Mutations in a minibinder against a Clostridium bacteriocin

A tyrosine on one of the target's strands stood out at this site, its ring lying against several binder side chains, with acidic and basic residues on the strands nearby. The target was a bacteriocin from Clostridium, or possibly one domain of it, and the binder was a helical protein of 70 residues. All structures were predicted by computer, and all outcomes were calculated from their interfaces rather than measured.

Target sequence: MKKKKCLSAVLFDIGLVSTLSISASAYSLIGKCNGVGCEAQLNVSGNKFRAGTYASQTMAKISVTLDGESEWWADKDIQQNKKEAYTYATIKTLNAWSTHHADNNRGDDFNRSIGYQNGNFFRK

Starting binder: MTVEELEKLLKEADQEPGKMEQLFEELAEKDPEGIDKLFKELAEKSEDGKRHYRLWRNWREYMEDVRQNQ

This is the structural model for those sequences.
Amino acid sequence: MKKKKCLSAVLFDIGLVSTLSISASAYSLIGKCNGVGCEAQLNVSGNKFRAGTYASQTMAKISVTLDGESEWWADKDIQQNKKEAYTYATIKTLNAWSTHHADNNRGDDFNRSIGYQNGNFFRK
Amino acid sequence: MTVEELEKLLKEADQEPGKMEQLFEELAEKDPEGIDKLFKELAEKSEDGKRHYRLWRNWREYMEDVRQNQ
């Protein structure tokens, strides 16, 4: 069993020790927008998804969409003058994708897409 | 905790990536039902409050699933 990252490092002495065959799965893509570090993330647990776009400096625009092939439409988060955007959705078909954008209105942008199908992440 | 105190914590957490979810963990350990009421109050006041409440509710559902699948 290994400790799980559930709490801040300062408080993490109560560690939940388990043998995990299934836990939140994660995939990330990194890049830059005019030299500013950016990261796209997609996480899944069961049929629950989390997607986020992160930047090391404030971006004029930063956003994420999270979609899937189901009767449930997914969600989005669109922010201005922030360092992050993130959202959650339940996607019962487990066929999902996220799109990630950041820009600082200087002609460059960060664009990434992540898919999840049949238990596997892939870059789109 | 008061609604004003929560609002201050949320504004501070919005300044850096990952701080909001870290705050959610701390709040859920204290008094998740009482905190939920405070989020509802903030959601009545502003669009930021509505966004934070949506994120808080969704984060709790996501993490409940994570914990059950350990």

Each mutant was made from the best design up to that point, called the parent, and compared with it. Mutations were always in the binder.

Mutant 1. Phenylalanine went in place of Arg51, a fourth-helix residue that formed a salt bridge with target Asp77, lay against Gln79 and sat near the like charge of Lys82. Adding this mutation was predicted to make binding much weaker, and it was dropped. No reliable binding pose emerged. An uncharged ring cannot pair with aspartate and probably suited this polar patch poorly.

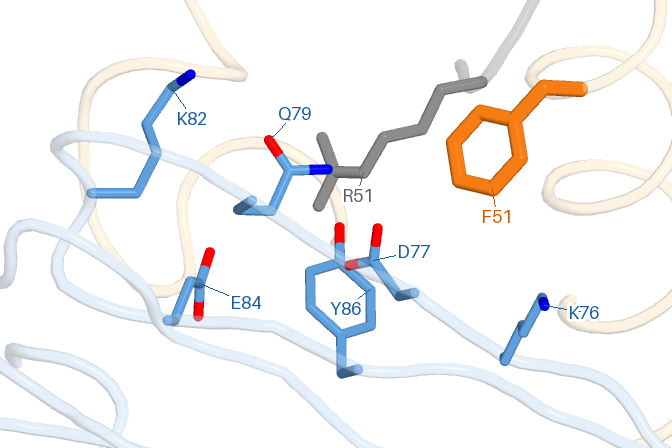
Phenylalanine in place of Arg51 near target Asp77, Gln79 and Lys82, with the old side chain gray, the new one orange and target residues blue. These views use one predicted model apiece and draw its polar contacts as dashes; the discussion ignores those that don't recur across predictions.

Mutant 2. Glutamate went in place of Asp65, which touched target Ser45 and Lys48 and hydrogen-bonded to Ser45 and the Gly46 backbone. The mutation stabilized the modelled complex, and this mutant became the parent. Glu65 rested against target Ser45, Gly46 and Lys48 and bonded to Ser45 through its own backbone, while binder Tyr62 and Val66 lost their contacts with that serine. The extra methylene may have let the side chain lie better along this turn.

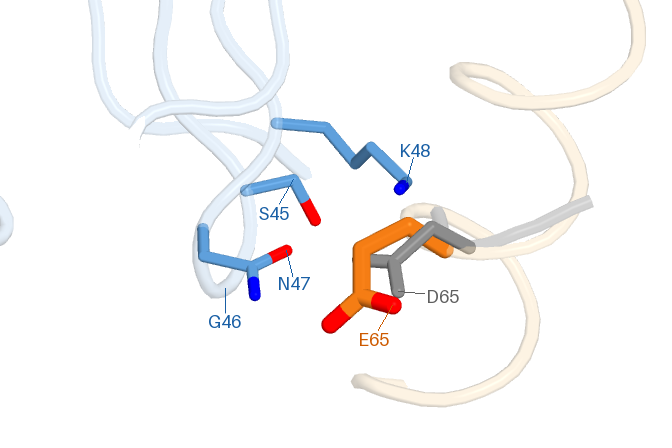
Glutamate in place of Asp65, beside target Ser45, Gly46 and Lys48.

Mutant 3. Valine went in place of Tyr62, whose ring in the fourth helix met target Lys48, Phe49, Arg50 and Tyr88. Predicted binding was severely impaired, and the parent was kept. The mutant could not be placed on the target with confidence. Valine was probably too short to span the surface that the ring had covered, and it also favors helices less.

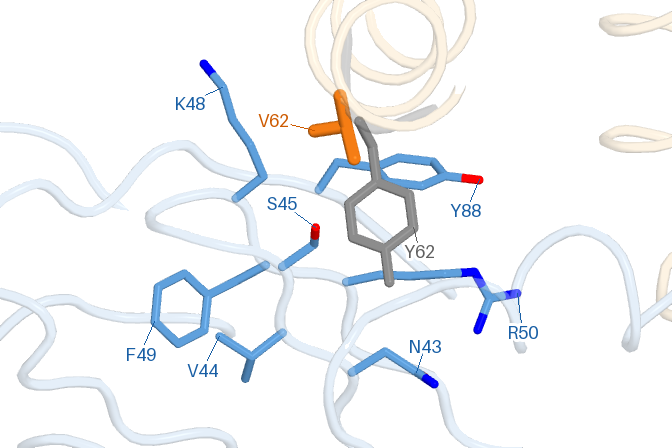
Valine in place of Tyr62, facing target Lys48, Phe49, Arg50 and Tyr88.

Mutant 4. Lysine went in place of Glu29, a second-helix residue with no lasting target contact. With lysine there, the modelled binder held the target about as well, and the parent stayed. The lysine also made no persistent contact, which likely explained why reversing the charge mattered so little.

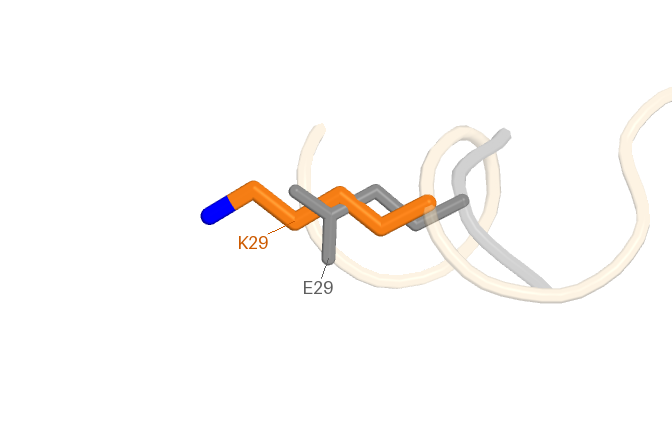
Lysine in place of Glu29, with no target residue close enough to draw.

Mutant 5. Aspartate went in place of Glu61, a fourth-helix residue that only grazed target Lys48. The binder was expected to bind about as tightly, and the mutation was not kept. Asp61 settled against Lys48 and binder Val66 reached target Leu20, but binder Glu65 lost its backbone bond to target Ser45. These small changes may have cancelled.

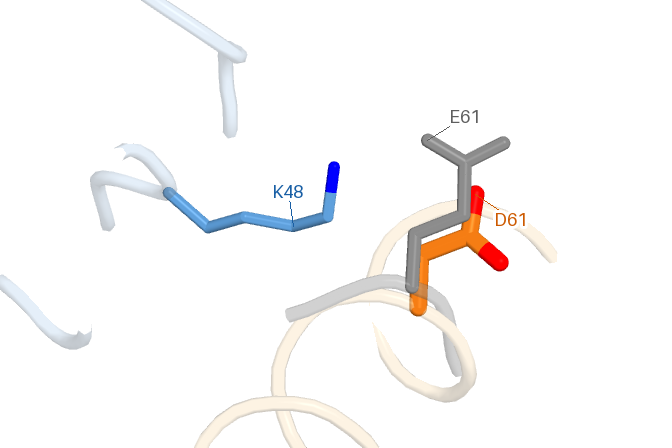
Aspartate in place of Glu61, beside target Lys48.

Mutant 6. Lysine went in place of Glu16, and glutamine in place of Glu21. Glu16, in the first loop, paired with target Lys83. Glu21, in the second helix, paired with target Arg50, touched Tyr86 and hydrogen-bonded to Tyr88. Adding both was predicted to weaken binding greatly, and neither was kept. No dependable pose was found. Two salt bridges had lost their acids and one lysine would have faced another, a likely explanation, though neither mutation was tested alone.

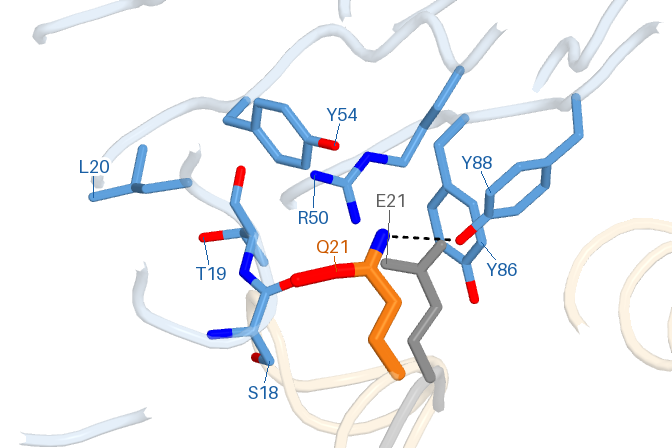
Glutamine in place of Glu21, near target Arg50, Tyr86 and Tyr88.

Mutant 7. Threonine went in place of Gln22, which had no regular target contact, and glutamine in place of Asn69, which hydrogen-bonded to target Ser45. The pair left the computed stability of the complex essentially unchanged and was set aside. Thr22 stayed clear of the target, and Gln69 merely brushed Ser45 and Gly46. The lost hydrogen bond, near the binder's end, seemed dispensable.

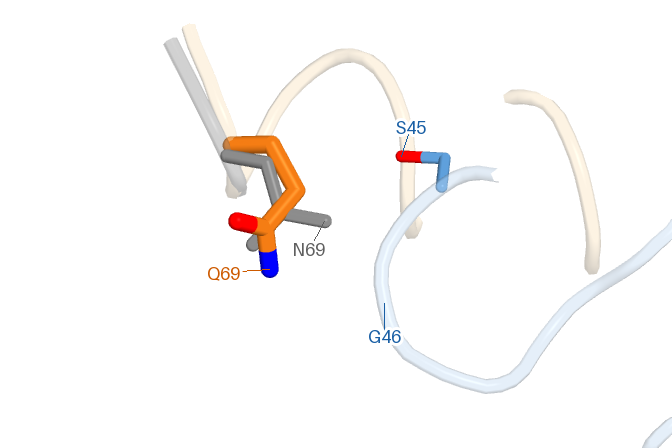
Glutamine in place of Asn69, beside target Ser45 and Gly46.

Mutant 8. Tyrosine went in place of Glu26, a second-helix residue without a stable contact, and lysine in place of Asn58, which lay against target Tyr88 from the fourth helix. Predicted binding improved, and both mutations entered the parent. The pose shifted, and Tyr26 met target Leu7. Lys58 still touched Tyr88, now also bonding to its backbone and forming a salt bridge with target Asp75. Lysine can lay its carbon chain on a ring while its charged tip reaches an acid, but either mutation could have supplied the gain.

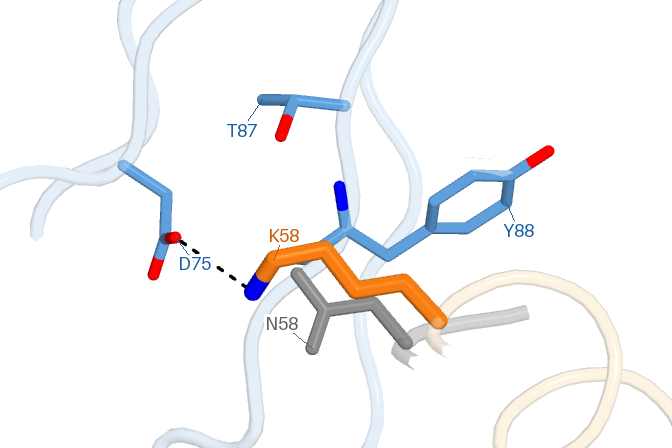
Lysine in place of Asn58, near target Asp75, Thr87 and Tyr88.

Mutant 9. Glutamate went in place of Pro17, a loop residue resting on target Tyr54 and Lys83, and aspartate in place of Glu65, which lined the target's turn from Ser45 to Lys48. With these in place, the binder was predicted to bind far worse, and both were discarded. Glu17 retained only Tyr54, while Asp65 hydrogen-bonded to Ser45 and touched Lys48 but not Gly46. The reversion undid the favorable mutation of mutant 2, and losing proline may also have loosened the loop.

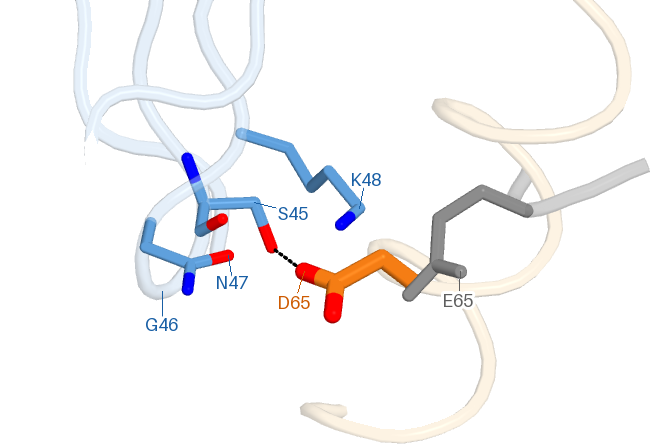
Aspartate in place of Glu65, beside target Ser45, Gly46 and Lys48.

Mutant 10. Histidine went in place of Ala13 in the first helix, and alanine in place of Pro32 in the third. Neither original residue had a consistent target contact. The binder was expected to bind more tightly, and this mutant became the parent. The new residues made no lasting contacts either, so the interface did not explain the gain. An effect on the binder's own fold was possible.

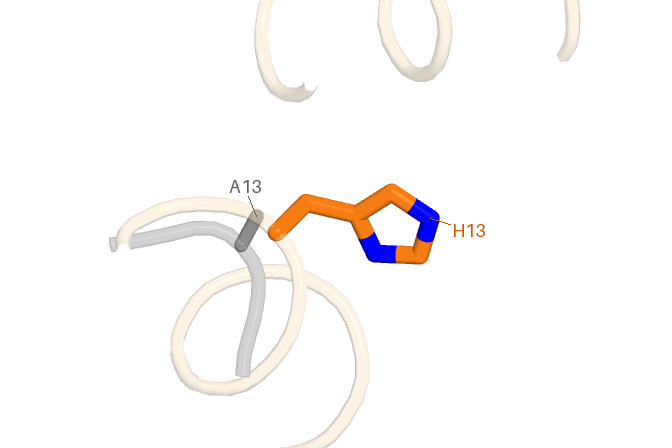
Histidine in place of Ala13, with no target residue close enough to draw.

Mutant 11. Arginine went in place of Gly18, whose loop backbone bonded to target Glu84, and glutamate in place of Arg54, by then paired with target Asp77. Adding them made predicted binding much weaker, and the parent stood. The binder shifted. Arg18 kept the backbone bond, touched target Tyr54 and paired with Glu39, but approached the positive Arg50. Glu54 lost contact with the target. Binder Asp14 gained target Lys82, while binder Lys58 lost its bond to Tyr88. Turning an acid toward the target's aspartates was one plausible cause, and crowding the loop another.

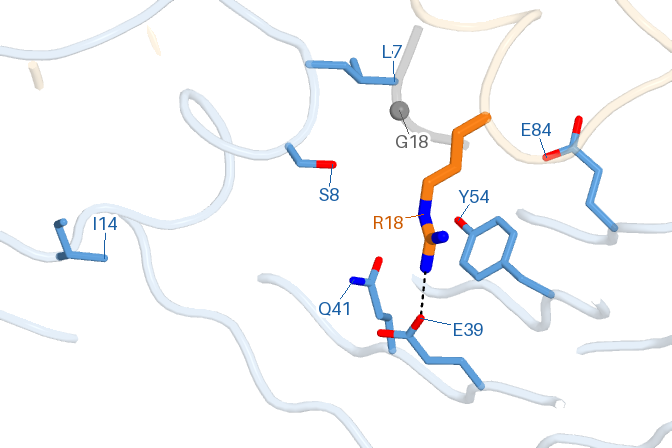
Arginine in place of Gly18, near target Glu39, Tyr54 and Glu84.

Mutant 12. Asparagine went in place of Gly18, the backbone partner of target Glu84, and glutamine in place of Met63, which had no persistent target contact. The pair strongly destabilized the modelled complex and was rejected. Asn18 preserved the bond and Gln63 only skimmed target Leu20, so contacts offered little explanation. The loop may have needed glycine's small size or flexibility, or Met63 may have supported the binder's fold.

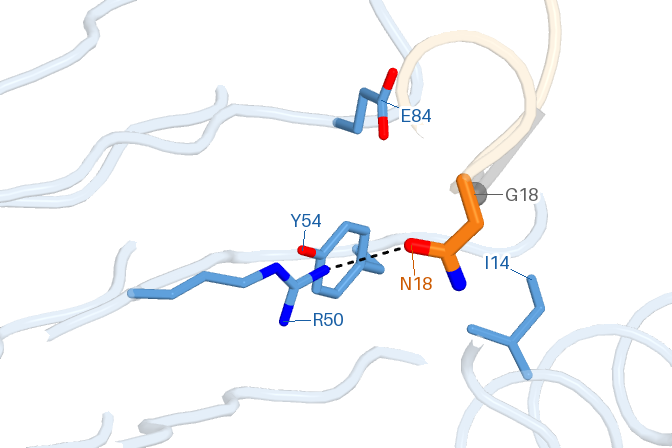
Asparagine in place of Gly18, near target Arg50, Tyr54 and Glu84.

Mutant 13. Glutamine went in place of Arg51, the partner of target Asp77, and methionine in place of Glu65, which lay on target Ser45, Gly46 and Lys48. Predicted binding was badly impaired, and neither mutation was retained. The model gave no trustworthy pose. Glutamine is polar but cannot form arginine's salt bridge, and methionine removed an acid from beside a target lysine. Either could have contributed.

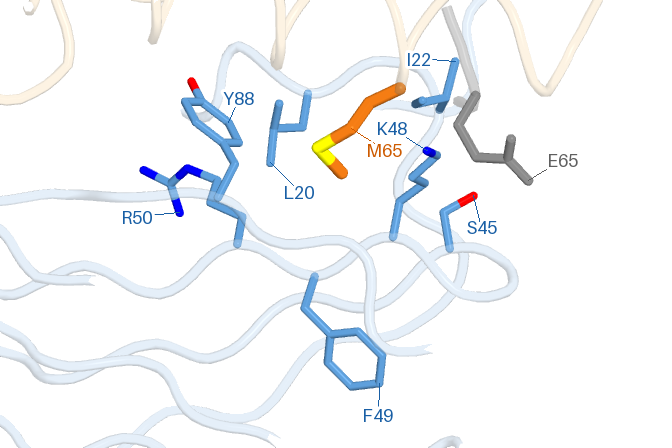
Methionine in place of Glu65, near target Ser45, Lys48 and Arg50.

Mutant 14. Aspartate went in place of Glu25, a second-helix residue without regular contacts, and glutamine again in place of Arg51, next to target Asp77 and Gln79. With both in place, the modelled binder bound much worse, and the parent was unchanged. The pose was again uncertain. Since this happened with every mutant lacking Arg51, the missing arginine was the likelier cause.

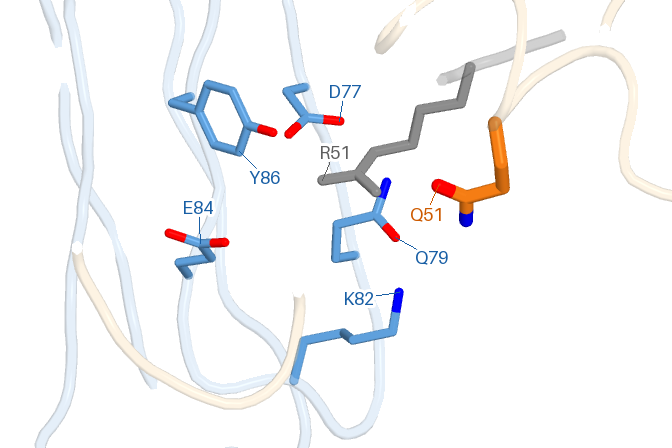
Glutamine in place of Arg51, laid onto the parent's pose near target Asp77, Gln79 and Lys82.

Mutant 15. Glutamate went in place of Gln22, which by then lightly touched target Ile14. The binder was expected to bind with about the same strength, and the mutation was not adopted. Glu22 made no sustained contact. Together with mutant 7, this suggested a tolerant position at the edge of the interface.

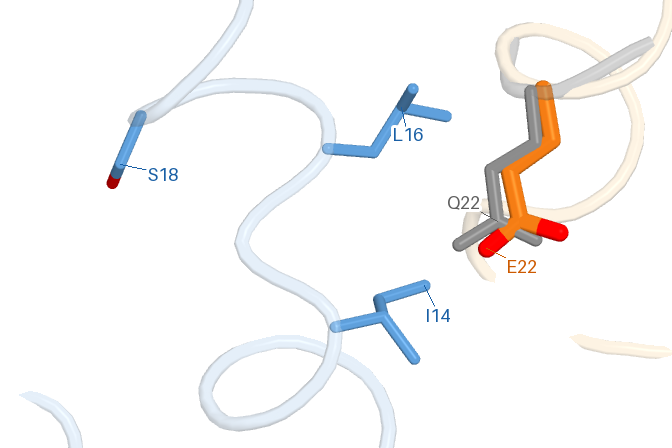
Glutamate in place of Gln22, near target Ile14, Leu16 and Ser18.

Mutant 16. Leucine went in place of Met63, which lacked a firm target contact, and tryptophan in place of the terminal Gln70, which touched and hydrogen-bonded to target Ser23. Adding these was predicted to weaken binding sharply, and both were dropped. The pose moved, Leu63 remained out of contact and Trp70 just grazed target Ser18. Binder Glu65 lost target Gly46, and binder Asn69 lost its bond to target Ser45. The bulky ring may have displaced this end of the binder, although both mutants that changed Met63 fared poorly.

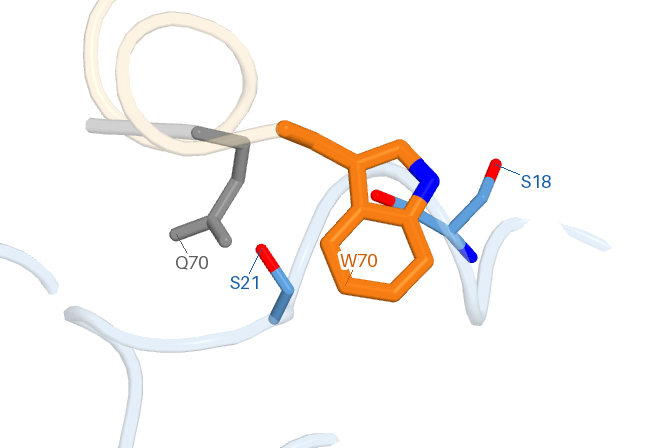
Tryptophan in place of Gln70 near target Ser18 and Ser21, with the parent laid onto the mutant's pose.

The best design was mutant 10, with histidine in place of Ala13, tyrosine in place of Glu26, alanine in place of Pro32, lysine in place of Asn58 and glutamate in place of Asp65. Its interface was modelled with confidence, and its predicted binding was far better than that of the starting binder.

Final binder: MTVEELEKLLKEHDQEPGKMEQLFEYLAEKDAEGIDKLFKELAEKSEDGKRHYRLWRKWREYMEEVRQNQ

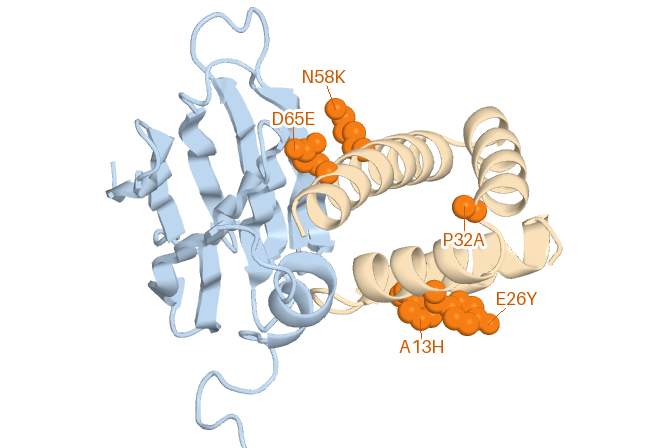
The final complex, with the target pale blue, the binder pale orange and side chains that differ from the start as orange spheres.

The predictions favored a binder that covered the target's tyrosines and matched the charges around them. Binder Leu55, Lys58, Trp59 and Tyr62 surrounded target Tyr88, while binder Met20 and Leu55 covered target Tyr86. The clearest preferences, each from a single mutation, were arginine at binder position 51 facing target Asp77, a large ring at 62 and glutamate over aspartate at 65. Paired mutations gave less certain support to binder Arg54 and Lys58 opposite target Asp77 and Asp75, binder Glu16 and Glu21 opposite target Lys83 and Arg50, and the binder's Pro17 and Gly18 loop. Binder positions 22, 29, 61 and 69 tolerated the replacements tried. The predictions argued against neutralizing or reversing the paired charges, shrinking Tyr62 or enlarging Gly18, and for caution with Met63 and with bulk at the binder's C-terminus.